Fitting a nanobody to a bacterial UBC core domain

This site on a bacterial UBC core domain-containing protein poses a mixed chemical problem: a binder has to cover exposed hydrophobic side chains and threonines while satisfying the charges and backbone groups beside them. All structures and outcomes here are computed, so experiments could tell a different story.

Target: MYQSPRMLRLEEDYRSIQELIKKSKFITFEAFGNPPERYIVTYTCRGIKLDALSKKIIPTNFHQVEIYLPTTYPRVKPNLEWLTFIYHPNIGSNRHVCLGGWAPSETLDRLCVRLGEMIQYKNYDEFDSLNVSAATWALQNKDKLPIDTRQLEENKVDMGNPYEVKFS

Starting nanobody: QGQLVESGGGLVQPGGSLRLSCADAGDTSNDIVMAWYRQAPGKERELVARIILEYVIFYADFVKGRFTISRDNAKSTLYLQMNSLKPEDTAMYYCARFDPDEGDEEYWGQGTRVTVSA

A model of the two together, with the target as the first chain:
Amino acid sequence: MYQSPRMLRLEEDYRSIQELIKKSKFITFEAFGNPPERYIVTYTCRGIKLDALSKKIIPTNFHQVEIYLPTTYPRVKPNLEWLTFIYHPNIGSNRHVCLGGWAPSETLDRLCVRLGEMIQYKNYDEFDSLNVSAATWALQNKDKLPIDTRQLEENKVDMGNPYEVKFS
Amino acid sequence: QGQLVESGGGLVQPGGSLRLSCADAGDTSNDIVMAWYRQAPGKERELVARIILEYVIFYADFVKGRFTISRDNAKSTLYLQMNSLKPEDTAMYYCARFDPDEGDEEYWGQGTRVTVSA
């Protein structure tokens, strides 16, 4: 009957990411557990990767991160594992992600938006880098950042009026 | 430039099934996001299901395992298999495609009507 503080937080996080997906065409998730404690979050916003064949920095629109809310969460930050290739100062080849700061008050939806903003190069820190070449590239290309200016959340998605439906 | 054409709607009894299809004339082999939305009379349009590629799938909570989204990239077709239909599923169902590239382009079909009544 009584739910623990952890269980209440896990349910709050699940509700928060459910609301996020309604406001974002760029963010999708799969959740595991009841209430969920593991997520695979998929982003379709624009980022960059280092192409293994050409050795060039190229755009990519498909990104996945695994988020695990460990037993001590929210006293400790979520565990993150980046699942796709990305070229970013704060995401290393060992799949580790440097978030900088995190506080227990940051719910899952806010974390997911912040991770998406890292993909877009709206959020990066060249001084706490896990990928030195990407940090150097960012410094040399500041005039081209962010690489995706679109907002990950839209405050209103006006799709309810049939007169506004566009024929494709 | 894709064109989206939905089909498969109709009148069905509670507990019945329908399969909606959405033909997309555009190239869907990339990281394009496709989705089904619905709008009941007097309500706002709401997301039903979303699919990226053929395997990253989200369902709204009200689906509760009754619907299945899928896509066949070889046929450029998106599907929604709807089982155990209820009167509250009565709505206009829309197919949508969202291109992730710059330009923020959205493509919508005209919709197909689903009516669930005795």

Numbering runs sequentially along each chain, without an antibody scheme. Each variant is built on the current lead, initially this nanobody.

When I52L and P100E are introduced, predicted binding declines sharply. In the lead, I52 in CDR2 rests against target T42, T44 and F62, and P100 in CDR3 against target T44 and N61. The variant has no reliable pose, so disturbed packing is only a guess.

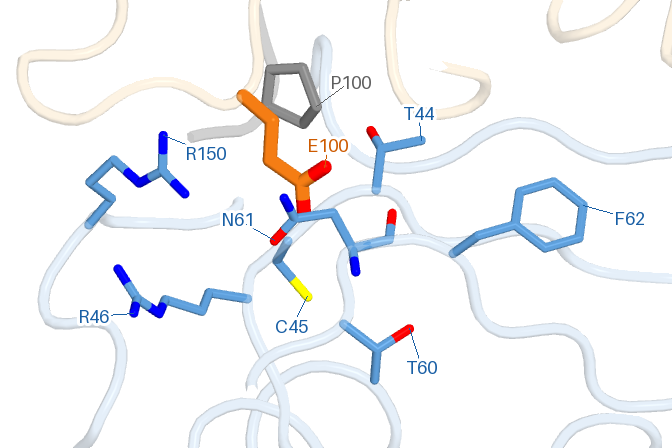
P100E overlaid on the earlier pose near target T44, N61 and R150, with the old side chain gray, the new one orange and target residues blue. Only one of the repeated predictions is pictured each time, with dashes for its possible hydrogen bonds; only those that persist from model to model count as bonds in the text.

F58Y with E106D, versus the current lead, is predicted to be stronger. Tyrosine keeps the aromatic contact with target I21 and F29. The shorter aspartate keeps the salt bridge to target K25 and no longer sits near target E154, which may ease repulsion. The pose also shifts, further blurring the credit. Both swaps carry forward.

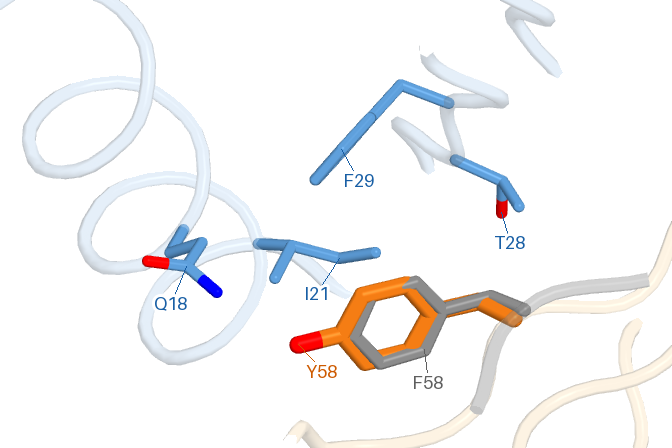
F58Y beside target I21 and F29.

The sequence containing P100L and E102D is predicted to bind far more loosely. Leucine adds contact with target F26. Aspartate keeps the salt bridge to target R46 but gives up glutamate's contacts with target D148 and T149, while binder D101 loses its hydrogen bond to target N61. Those losses may outweigh the new packing.

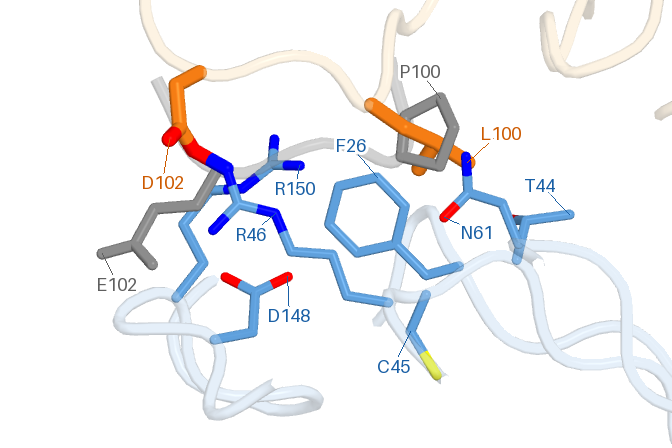
P100L and E102D near target F26, R46 and N61.

V33F with P100T seems to hurt modelled binding badly. Both original residues lean on target T44, and the variant finds no convincing placement. Phenylalanine may be too bulky there, though this pair cannot show that.

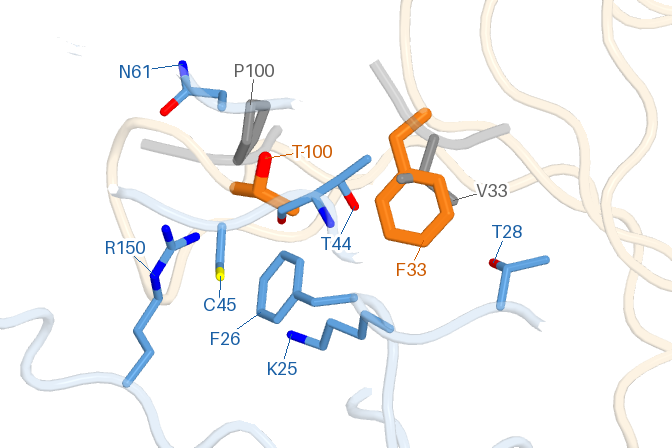
V33F and P100T overlaid on the earlier pose around target T44 and N61.

Set against the current lead, the I52L and D99P variant is inferior in predicted binding. Leucine still touches target T44 and F62 but loses T42, perhaps because it branches farther from the backbone. Proline, which restricts the loop, loses position 99's backbone hydrogen bond to target R150.

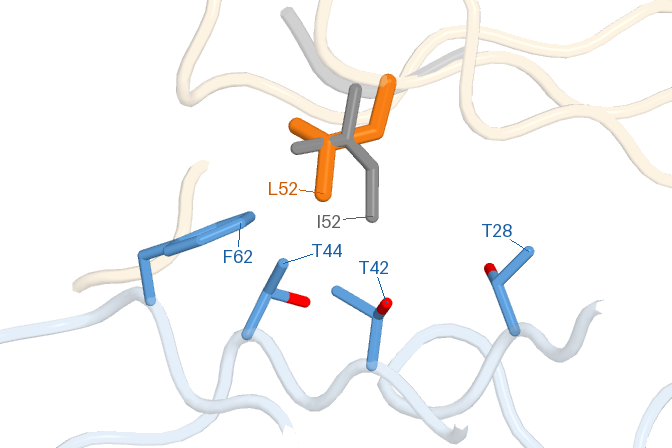
I52L among target T28, T42, T44 and F62.

With I52L and E102D, the computed complex is much weaker. No dependable pose emerges, but both swaps have shed contacts before, with target T42 and T149 respectively.

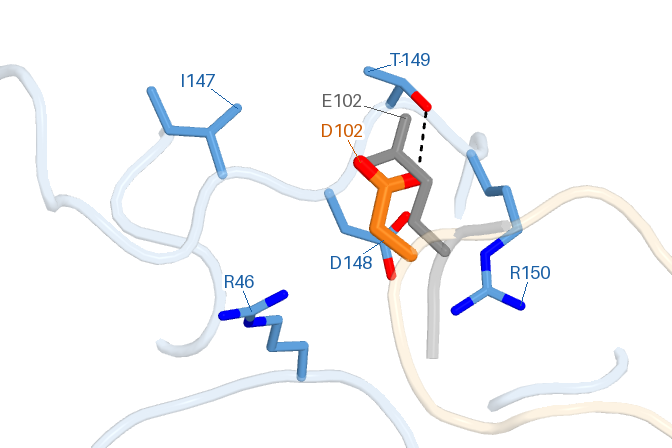
E102D near target R46, D148 and T149.

When D99G and P100L enter the current lead, predicted binding improves. Glycine gives up the hydrogen bond to target R150. L100 loses proline's contact with target T44, but its backbone now bonds to target N61 as well as R150, and binder I52 gains target T28. Since P100L fares badly alongside E102D, context matters, and flexible glycine may help the loop settle. Both swaps are kept.

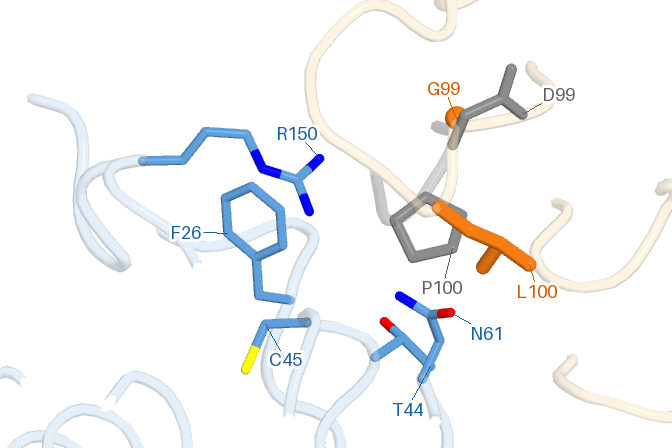
D99G and P100L near target T44, N61 and R150.

I57Y with E102Y comes out far weaker than the new lead in the prediction. Binder I57 only grazes target E30, whereas E102 hydrogen-bonds to target T149 and lies against D148 and R150. A ring may not fit that polar spot, but there is no trustworthy pose to check.

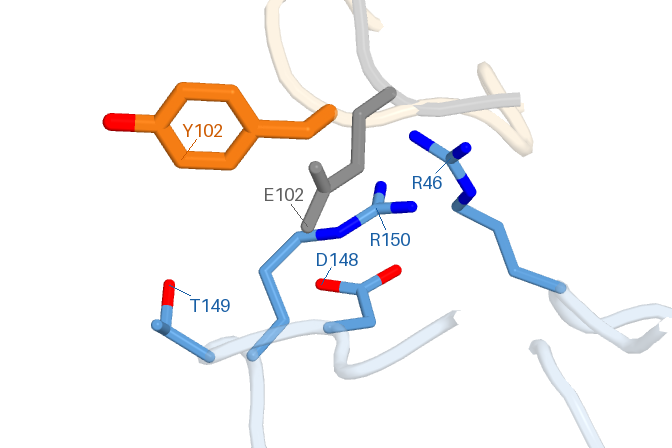
E102Y beside target D148, T149 and R150.

The sequence carrying Y55I and E102D is expected to bind much more loosely. Binder Y55 only brushes target E30 and F62, which makes the shortened acid a suspect, although the variant's placement is unresolved.

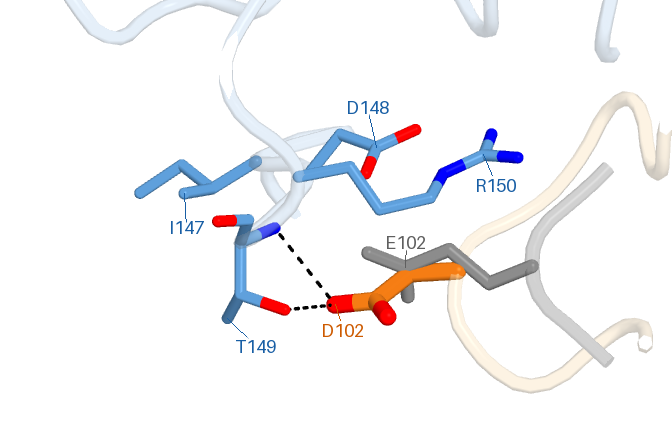
E102D beside target I147, D148, T149 and R150.

Y55D with E102Q seems to hurt predicted binding. Glutamine preserves the hydrogen bonds to target T149 and removes a like charge near D148, but stops packing against D148 and R150. Binder D55 makes no lasting contact, while D101 gains a salt bridge to target R46. These mixed changes do not clearly explain the decline.

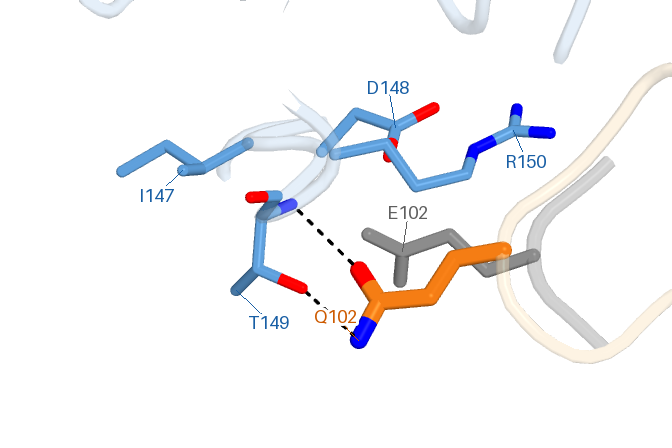
E102Q near target D148, T149 and R150.

Compared with the current lead, the Y58H and D101L variant is far inferior in computed binding. Histidine stays against target I21 and F29 and even adds a hydrogen bond to the F29 backbone. Leucine forfeits the hydrogen bonds to target N61 and R150, which looks like the likelier cause.

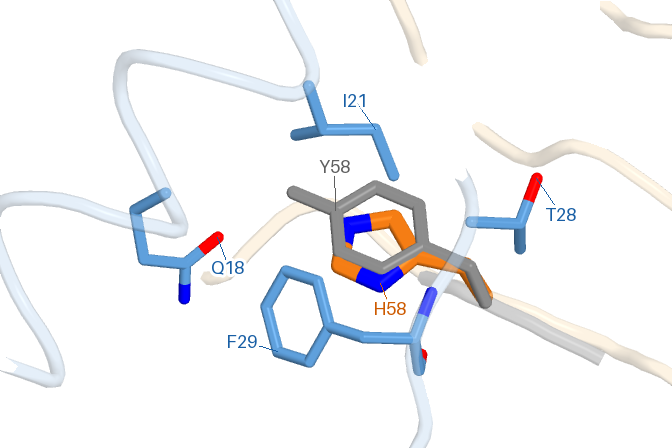
Y58H beside target I21 and F29.

When L53I and E102D are introduced, the predicted complex is weaker. Isoleucine still meets target F62. Aspartate retains the hydrogen bonds to target T149 but loses glutamate's packing along target D148 to R150, suggesting that side-chain length matters.

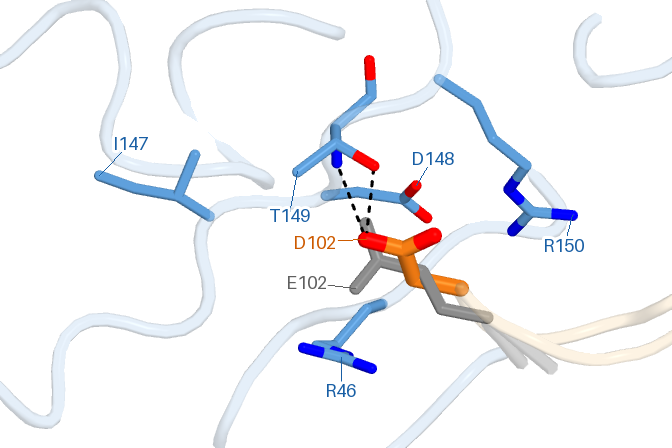
E102D among target R46, D148, T149 and R150.

With V33Q and E102Q in the current lead, predicted binding holds about steady. Q33 trades packing on target T44 for hydrogen bonds to T44 and the K25 backbone. Q102 again keeps target T149 while losing the neighbouring contacts. Gains and losses may cancel, and the lead is unchanged.

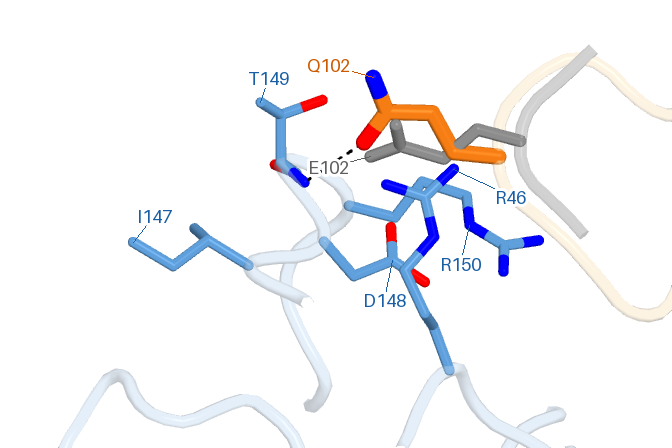
E102Q among target R46, D148, T149 and R150.

R50W with I52L, versus the current lead, is modelled as far weaker. Binder R50 hydrogen-bonds to target T28 and the backbone of S24 and I27, a network tryptophan is unlikely to reproduce. The variant has no settled pose, however, and I52L is already suspect.

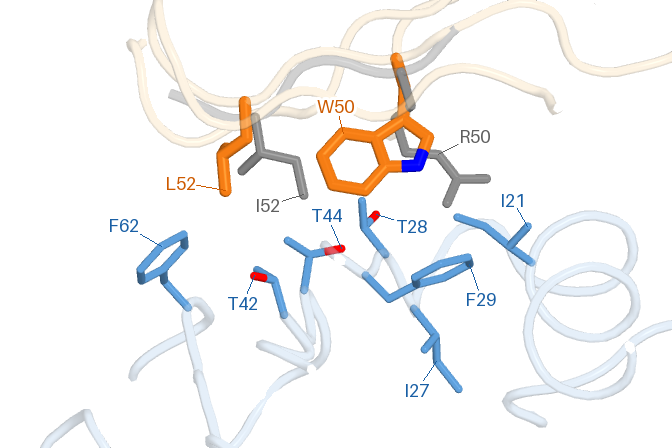
R50W and I52L overlaid on the earlier pose near target I27, T28, T42 and F62.

The sequence containing L53I and Y58D is predicted to bind far more loosely. Its placement is uncertain, but replacing the ring that covers target I21 and F29 with a small acid plausibly costs more than the conservative swap beside target F62.

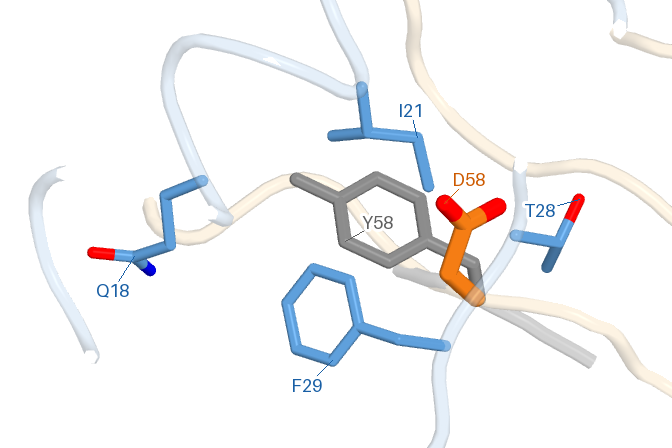
Y58D overlaid on the earlier pose beside target I21 and F29.

D31N with F98W seems to help computed binding. Binder position 31 has no stable contact before or after. The larger ring at 98 keeps target K25 and also reaches M159, making it the likelier contributor. Elsewhere, binder R50 exchanges contact with target K25 for I21, and D101 forms a salt bridge to target R46. Both swaps carry forward.

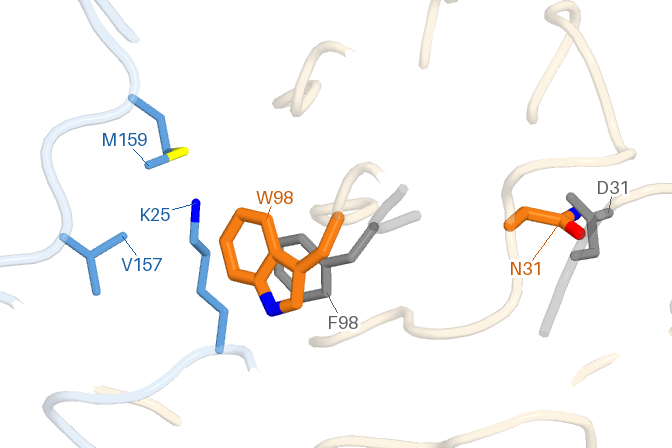
D31N and F98W, with target K25, V157 and M159.

Set against this lead, the I57L and E102D variant is markedly inferior in predicted binding. Leucine gains contact with target T28, but binder R50 loses its hydrogen bonds to T28 and the I21 backbone. Aspartate holds target T149 yet loses R150. Either disruption could be responsible.

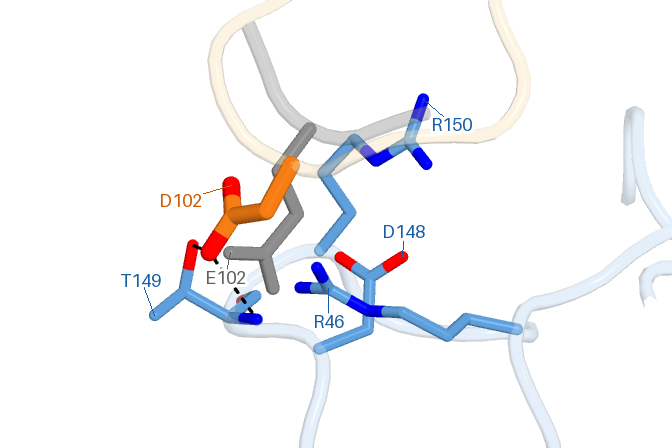
E102D near target R46, D148, T149 and R150.

The best design overall combines D31N, F58Y, F98W, D99G, P100L and E106D. It has a confidently modelled interface and is predicted to bind far better than the start.

Final nanobody: QGQLVESGGGLVQPGGSLRLSCADAGDTSNNIVMAWYRQAPGKERELVARIILEYVIYYADFVKGRFTISRDNAKSTLYLQMNSLKPEDTAMYYCARWGLDEGDEDYWGQGTRVTVSA

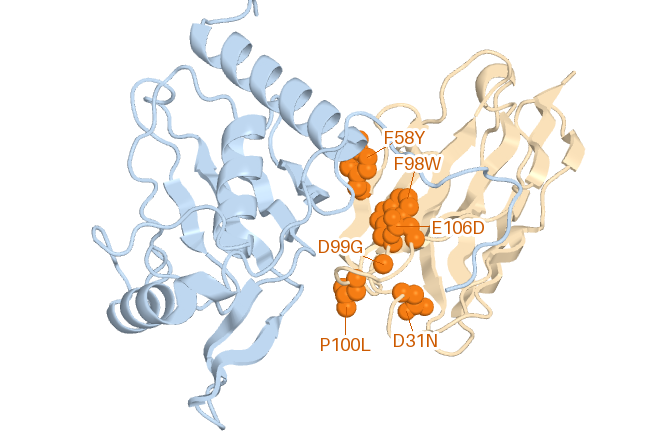
The final complex, with the target pale blue, the binder pale orange and side chains that differ from the start as orange spheres.

Because every swap comes paired, preferences at single positions are inferences. In CDR2, the predictions favor arginine at 50 to bond with the target backbone, isoleucine at 52 across the target's threonines, aliphatic residues at 53 and 56 against target F62, and an aromatic such as tyrosine at 58 over target I21 and F29.

In CDR3, they favor tryptophan at 98 against target K25 and M159, glycine and leucine together at 99 and 100, aspartate at 101 for target R46 and N61, and aspartate at 106 for target K25. Position 102 appears to need glutamate's reach toward target T149 and R150, with glutamine tolerated in one pairing. The predictions argue most consistently against I52L and E102D, conservative as they look, and also against bulky rings at 33, 50 or 102, an acid at 58 and leucine at 101.